How does a small protein grip a stretch of helices where oily and aromatic side chains lie among glutamates and glutamines? Nonpolar surface is best shielded from water, while a buried polar group needs a partner. That is the problem posed to an 87-residue, three-helix minibinder by its target, a bacterial phasin domain-containing protein.

Target sequence: MEKKRMARARATRRKQEEIPMIDEKKTQEKAVETMTVWADANQRVLSQMVEFSTAAAKESVRLYGELQQSAIEALREPQNVFKLFEVQMQAWTRSAERLQTSAEQAGKGIQETCTGVASKMKDVYSKN

Starting binder sequence: MTDQEKYRKAIVANLQEAQRPGNPPDGPARAMMSGLDSLSMLLKALRADGDISDDEFDAKMARVKEYRKETKKVHKILAPFHRAFFN

This is the structural model for those sequences.
Amino acid sequence: MEKKRMARARATRRKQEEIPMIDEKKTQEKAVETMTVWADANQRVLSQMVEFSTAAAKESVRLYGELQQSAIEALREPQNVFKLFEVQMQAWTRSAERLQTSAEQAGKGIQETCTGVASKMKDVYSKN
Amino acid sequence: MTDQEKYRKAIVANLQEAQRPGNPPDGPARAMMSGLDSLSMLLKALRADGDISDDEFDAKMARVKEYRKETKKVHKILAPFHRAFFN
Repeated sequence: MEKKRMARARATRRKQEEIPMIDEKKTQEKAVETMTVWADANQRVLSQMVEFSTAAAKESVRLYGELQQSAIEALREPQNVFKLFEVQMQAWTRSAERLQTSAEQAGKGIQETCTGVASKMKDVYSKN
Repeated sequence: MTDQEKYRKAIVANLQEAQRPGNPPDGPARAMMSGLDSLSMLLKALRADGDISDDEFDAKMARVKEYRKETKKVHKILAPFHRAFFN
């Protein structure tokens, strides 16, 4: 009775140890694949943010140059100060609109990346 | 210096302040609004001196009112980006 129960317990323990070890390796492989998918997604999101930041910096430099040139022209012809304000208002508005468009494009790129992550995660788990 | 010259210089100074590097998030909009205040004062001085007609004064003051609204609109567009990058 006790010898039979010990043999069954040992066999059960051996199966459990093998099954968890196989499940553990499979779990680690899915974790690595998951981390790889997220690392790629993070790089794609970062690239979208860098492109947005670059566009914003370019608009800031261009706006600064236009405002400096407009200020010089206003000092030469004081009667044109109203025109100076109009030009700078239009340049400022255009820069805001370009930033908003760039943010919308980055948002679409992030959404597409998230959709791709969901699809890849489905593939990772369906392999098992 | 004349009131007209004083207000013209104030307008230029405010437009330069709007572009100052390191401005806080509301700095550009505040500078643009101060410039519009100076532009309103310039228009009043021009009318008082007889340099523009009542009709031209009214038309340009209506444009100033439009630019105040536009300044607020642009600030609302830009404010979230300032918070996202600095907070």

All structures and binding effects described here are inferred by computation, not observed in experiments. Each round ranks a variant against the best design so far, initially the starting binder.

## Round 1: Y67H

Q: What happens when Y67H puts a smaller, more polar ring on the binder's third helix?

A: The substitution is predicted to be deleterious. Binder Tyr67 lies against target Phe82, Glu86 and Met89 and hydrogen-bonds to Glu86. The histidine variant cannot be placed reliably on the target, so one can only infer that its ring covers this patch less well. Tyr67 stays.

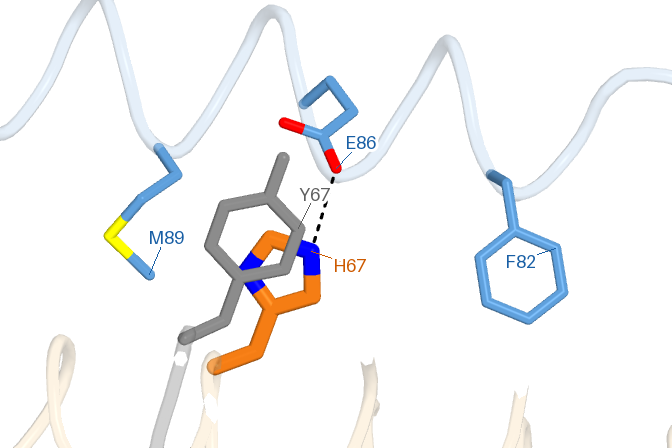
Y67H beside target Phe82, Glu86 and Met89, with the old side chain in gray, the new one in orange and target residues in blue. Here and below, any dashes link polar atoms that lie close in one sampled model; the discussion ignores those that don't recur across predictions.

## Round 2: E70S and T71S

Q: How does the third helix fare with two serines, E70S and T71S?

A: The variant comes out far behind in the prediction and is dropped. Binder Glu70 touches target Met89 and hydrogen-bonds to Thr93, while binder Thr71 rests on target Trp92. Serine may be too small for either job, but the new binding geometry is uncertain and the two effects cannot be separated.

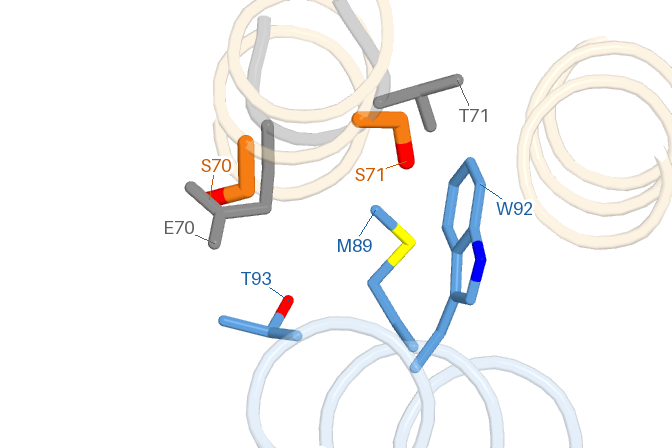
E70S and T71S laid onto the earlier design's pose, with target Met89, Trp92 and Thr93.

## Round 3: A29V and F85D

Q: What follows from A29V in the second helix together with F85D in the third?

A: The pair is computed to be unfavorable and is not kept. Binder Ala29 only grazes target Trp92, whereas binder Phe85 packs against target Phe52. No dependable complex emerges. Putting a charge where two aromatic rings meet is a plausible cost, though the valine may contribute.

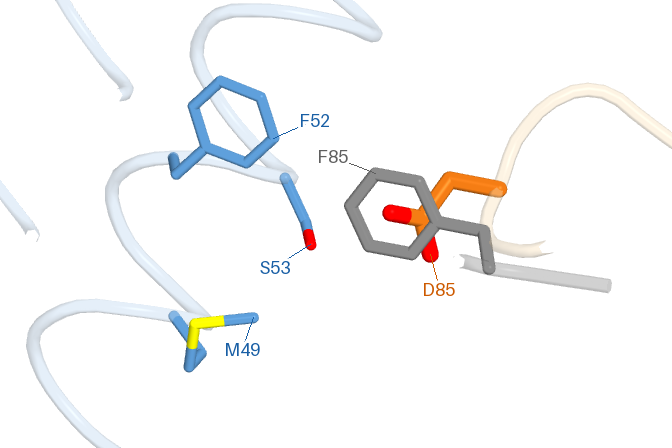
F85D superimposed on the earlier design's pose, near target Met49, Phe52 and Ser53.

## Round 4: L15N

Q: L15N changes polarity in the first helix with little change in size. What is the effect?

A: It is predicted to be deleterious. Binder Leu15 nestles among target Leu84, Phe85 and Gln88. Where the asparagine would sit is unclear, but an amide is probably costly to bury in this largely nonpolar spot, and it also suits a helix less well. Leucine remains.

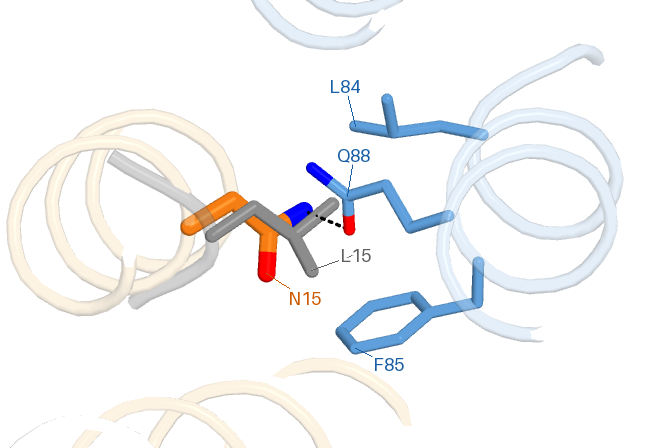
L15N with target Leu84, Phe85 and Gln88.

## Round 5: A29S

Q: What does one added hydroxyl, A29S, do in the second helix?

A: This variant comes out behind in the prediction, so alanine is retained. Binder Ala29 hardly reaches target Trp92, and the serine variant has no trustworthy bound model, so contacts do not explain the result. Alanine may simply support the binder's helix better.

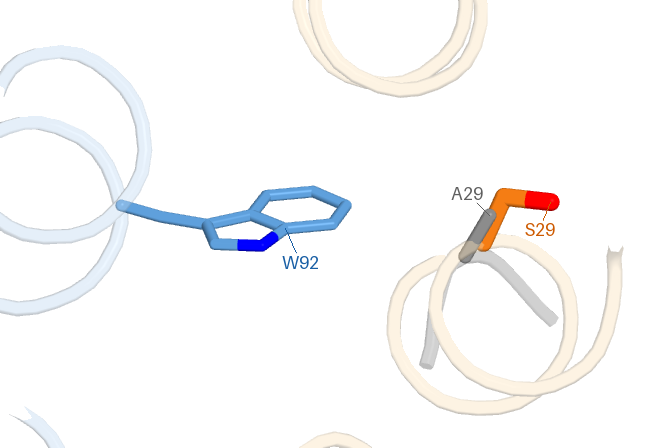
A29S near target Trp92.

## Round 6: R8A and K73R

Q: What if R8A takes an arginine from the first helix while K73R adds one to the third?

A: The combination is computed to be favorable and becomes the best design so far. Binder Ala8 gives up the arginine's hydrogen bond to the backbone of target Pro78 but still touches Pro78 and Val81. Where binder Lys73 has no steady partner, Arg73 forms a salt bridge with target Glu97. Binder Gln4 and Leu42 also reach target Pro78, and binder Val12 meets target Leu75. The charge pair, a closer fit around Pro78, or both could be responsible.

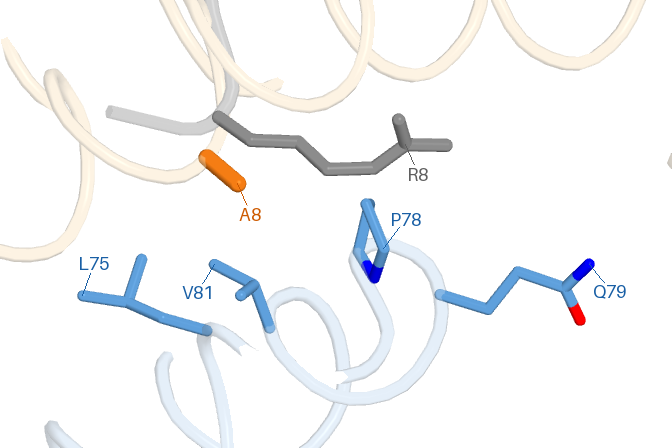
R8A with target Leu75, Pro78, Gln79 and Val81.

## Round 7: L15Q and L43F

Q: How do L15Q in the first helix and L43F in the second affect the design?

A: They are predicted to be strongly deleterious, and both leucines stay. Binder Leu15 contacts target Leu67, Leu84, Phe85 and Gln88, and binder Leu43 leans on target Phe82. The variant finds no convincing placement. As with L15N, an amide at position 15 is suspect, though the bulkier Phe43 could add crowding.

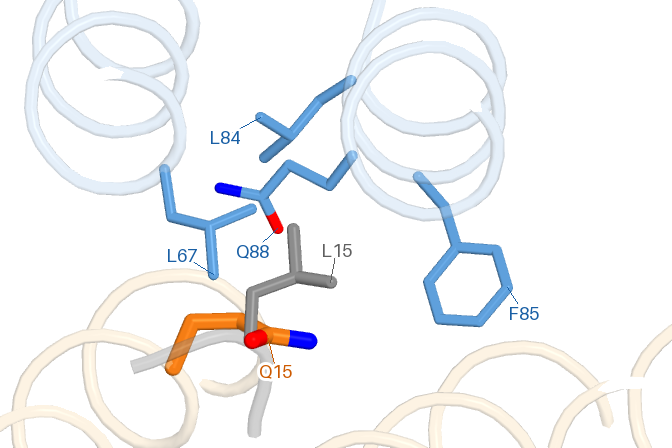
L15Q among target Leu67, Leu84, Phe85 and Gln88.

## Round 8: E5M and K60V

Q: What comes of making two charged residues nonpolar, through E5M in the first helix and K60V in the third?

A: The result is computed to be highly unfavorable and is set aside. Binder Glu5 just brushes target Pro78, while binder Lys60 lies against target Phe82. Lysine's long hydrocarbon stem can cover a ring that valine may not reach. This is tentative, since the variant's contacts are unresolved and two residues change.

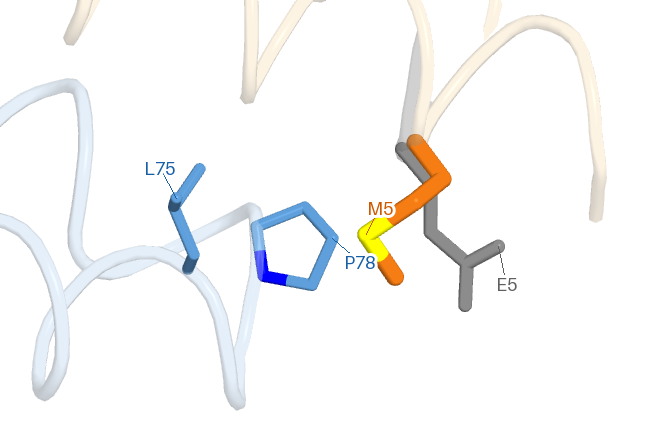
E5M laid onto the earlier design's pose, beside target Leu75 and Pro78.

## Round 9: V12L and L39Y

Q: How does the binder respond to larger side chains, V12L in the first helix and L39Y in the second?

A: It comes out far behind in the prediction, and neither is carried forward. Binder Val12 touches target Leu75, and binder Leu39 fits against target Phe82 and Phe85. With no reliable model of the new complex, crowding at either site or a buried tyrosine hydroxyl remains conjecture.

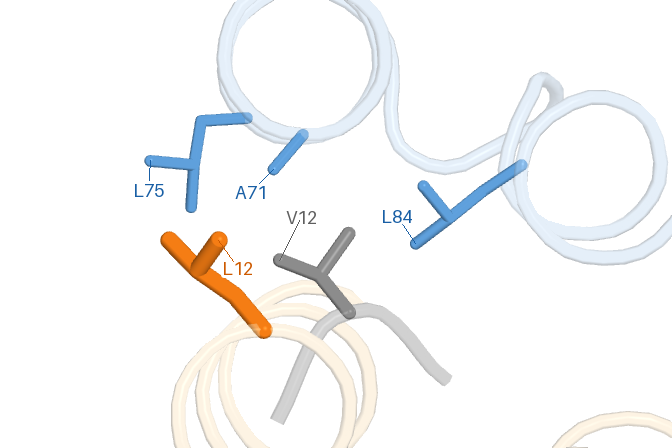
V12L with target Ala71, Leu75 and Leu84.

## Round 10: G35A and I77Y

Q: G35A adds a methyl group to the second helix, and I77Y a ring to the third. What is the net effect?

A: Together they are predicted to be neutral and are not adopted. Binder Ala35 packs against target Phe85, which the glycine scarcely touches. Binder Tyr77 keeps the isoleucine's contact with target Gln100 but not Ala96. Elsewhere, binder Gln19 gains a backbone hydrogen bond with target Ser60 and binder Tyr67 reaches target Phe85, but binder Arg73 loses its salt bridge. Gains and losses appear to cancel.

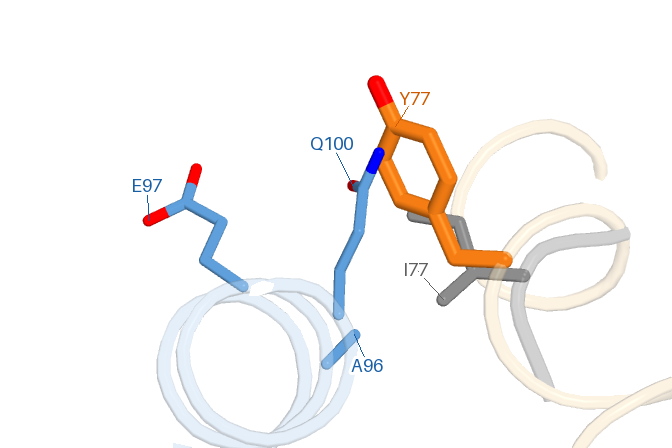
I77Y with target Ala96, Glu97 and Gln100.

## Round 11: Q4V

Q: What does Q4V do near the start of the first helix?

A: The variant comes out about level in the prediction, so Gln4 stays. Either side chain touches target Pro78, although with valine, binder Leu42 loses its own contact with that proline. The amide seems to matter little here.

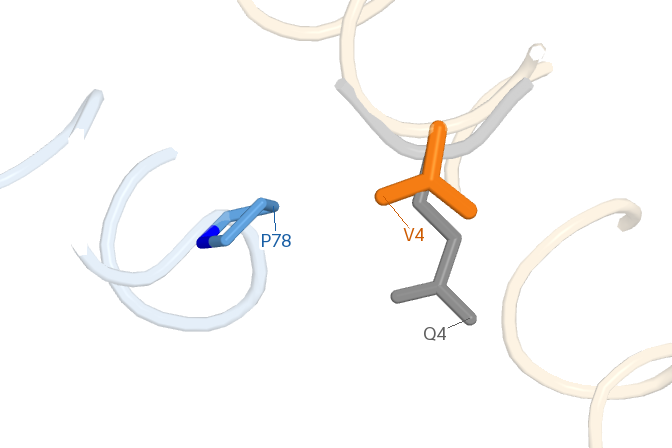
Q4V beside target Pro78.

## Round 12: F81I

Q: What happens when F81I trades a ring for a branched side chain in the third helix?

A: It is predicted to be beneficial and joins the best design so far. Binder Ile81 keeps the phenylalanine's partners, target Phe52, Leu99, Gln100 and Ala103. One turn along, binder Phe85 gains contacts with target Ala103 and Ala106. The smaller residue probably lets this end of the helix settle closer.

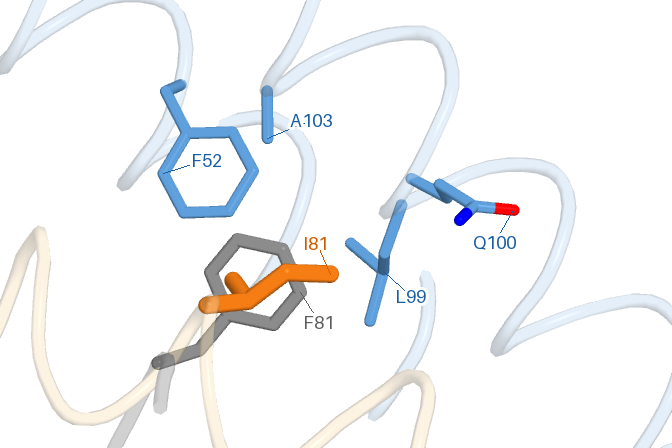
F81I among target Phe52, Leu99, Gln100 and Ala103.

## Round 13: I11F

Q: How does I11F, which brings a ring to the first helix, compare?

A: It is computed to be strongly unfavorable, and isoleucine is kept. Binder Ile11 packs against target Val81 and Phe85, and Phe11 adds target Leu84. Target Val81 meanwhile gains binder Leu42 as a neighbor and loses binder Ala8. These shifts hardly explain so large a setback, though the rigid ring may strain the fit.

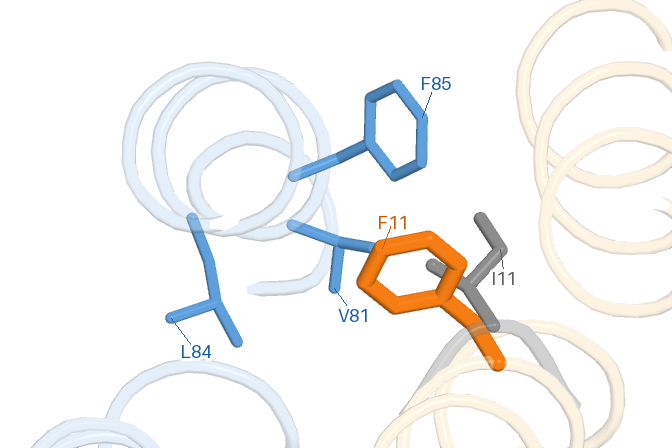
I11F with target Val81, Leu84 and Phe85.

## Round 14: L46H and K60V

Q: What is the outcome of pairing K60V with L46H in the second helix?

A: The variant comes out far behind in the prediction and is discarded. Binder Leu46 rests on target Gln79, and binder Lys60 on target Phe82. Their replacements cannot be located with confidence, and disturbing either contact might account for the decline.

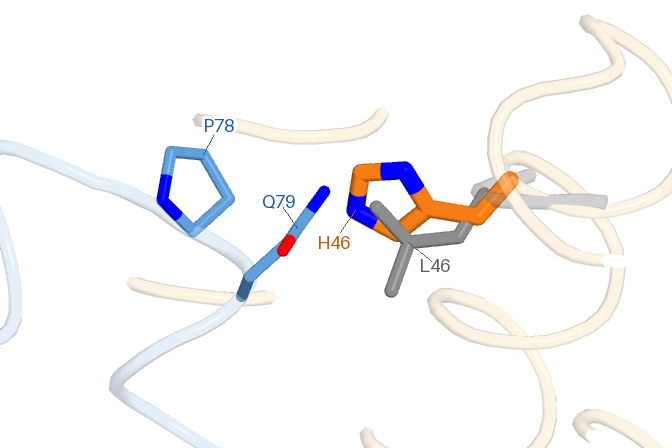
L46H superimposed on the earlier design's pose, near target Pro78 and Gln79.

## Round 15: D51S and K60V

Q: And if K60V is combined with a loop substitution, D51S?

A: This pair is predicted to be highly deleterious and is left out. Binder Asp51 only skims target Gln79, and the variant has no well-defined bound arrangement. Every variant carrying K60V fares much worse, which suggests that valine covers target Phe82 poorly or unsettles the helix. However, K60V is never tested alone.

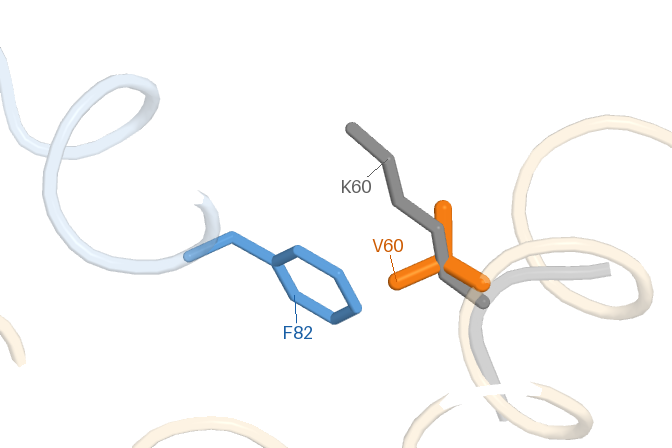
K60V laid onto the earlier design's pose, beside target Phe82.

## Round 16: M32Y and Y67V

Q: What if the second helix gains a tyrosine through M32Y and the third gives one up through Y67V?

A: The exchange is computed to be very unfavorable and is not kept. Binder Tyr32 touches target Phe85, Met89 and Trp92, as the methionine does. Binder Val67 retains target Met89 but loses both packing and hydrogen bonding with Glu86.

Other contacts shift too: binder Gln19, Leu78 and Phe86 gain target Tyr64, Leu99 and Ser53, respectively, while binder Glu70, Ile77 and Ile81 lose target Met89, Ala96 and Leu99. A need for a large ring at position 67 would agree with Y67H, but Tyr32 may also disturb the fit.

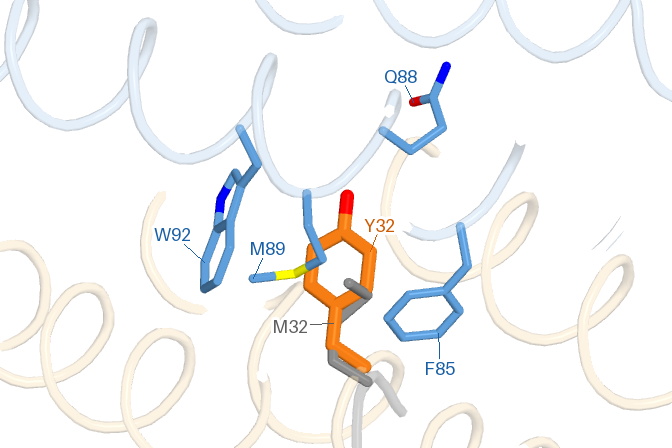
M32Y with target Phe85, Gln88, Met89 and Trp92.

## Round 17: Q19L and P28Q

Q: How does the design fare with Q19L in the first helix and P28Q in the second?

A: It comes out ahead in the prediction, and both substitutions are carried forward. Binder Gln19 touches target Leu63, whereas Leu19 spans target Leu63, Leu67 and Trp92. Binder Gln28 replaces the proline's packing against that tryptophan with a hydrogen bond. Binder Phe86 also gains target Ser53, while binder Arg63 leaves target Phe82. Tryptophan offers both a nonpolar face and a ring NH, so leucine and glutamine may each suit part of it, though neither can be credited alone.

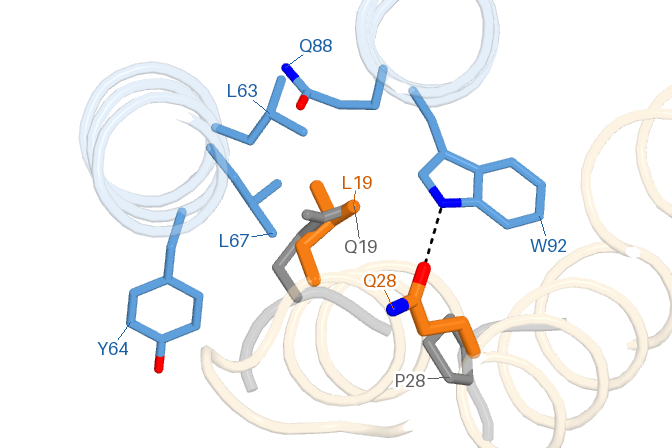
Q19L and P28Q with target Leu63, Tyr64, Leu67, Gln88 and Trp92.

## Round 18: L42F and Y67F

Q: What do two phenylalanines, L42F in the second helix and Y67F in the third, bring?

A: They are predicted to be neutral, leaving the best design so far unchanged. Binder Phe42 adds target Val81 to the leucine's contact with Pro78. Binder Phe67 loses the hydrogen bond to target Glu86 but still packs against Glu86 and Met89, adding Phe82 and Phe85. Binder Arg63 regains target Phe82, while binder Gln4 and Leu46 lose target Pro78 and Gln79. The ring at position 67 seems to matter more than the hydroxyl, unless Phe42 masks a loss.

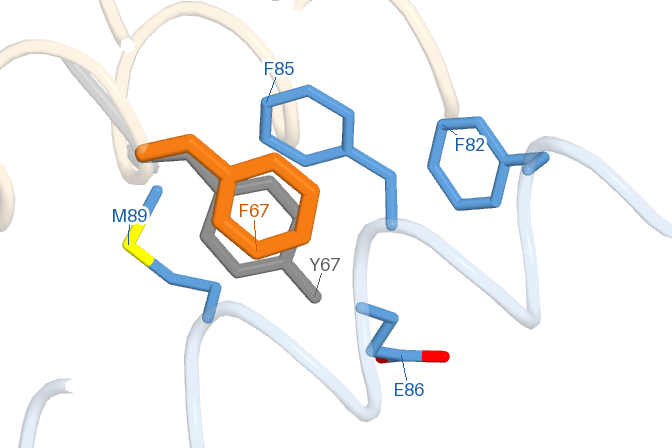
Y67F with target Phe82, Phe85, Glu86 and Met89.

## What the predictions favor

The best design overall carries R8A, Q19L, P28Q, K73R and F81I, and comes out far ahead of the start in the prediction.

Its sequence: MTDQEKYAKAIVANLQEALRPGNPPDGQARAMMSGLDSLSMLLKALRADGDISDDEFDAKMARVKEYRKETKRVHKILAPIHRAFFN

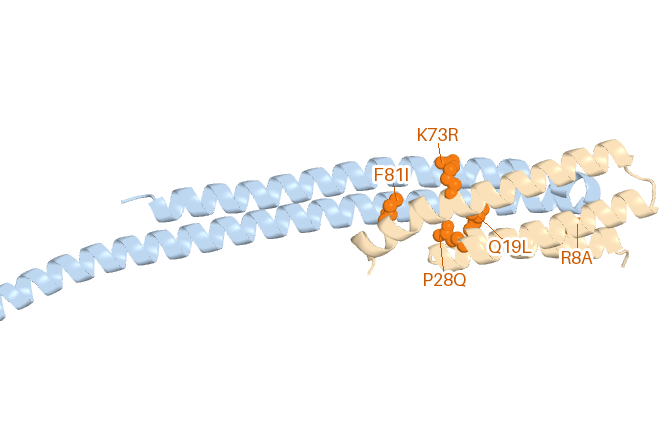
The whole final complex, with the target in pale blue, the binder in pale orange and side chains that differ from the start as orange spheres.

The predictions favor aliphatic side chains over the target's nonpolar surface. Binder Ile11, Leu15, Met32 and Leu39 surround target Phe85, binder Leu19 reaches target Leu63, Leu67 and Trp92, and binder Ile81 sits with binder Phe85 against target Phe52. The evidence is cleanest at binder positions 11, 15 and 81, each changed alone. Position 67 appears to need a tyrosine-sized or phenylalanine-sized ring over target Met89, and position 29 does best with alanine.

Paired substitutions give less direct support for a small residue at binder position 8 and for long polar side chains with specific partners: Gln28 for target Trp92, Lys60 for target Phe82, Glu70 for target Thr93 and Arg73 for target Glu97.

In the binder, the predictions disfavor an amide at 15, phenylalanine at 11 and histidine at 67. With less certainty, they also disfavor valine at 60 or 67, tyrosine at 32 or 39, aspartate at 85 and serines at 70 and 71. In these models, a side chain that fits its space counts for more than one that merely touches more of the target.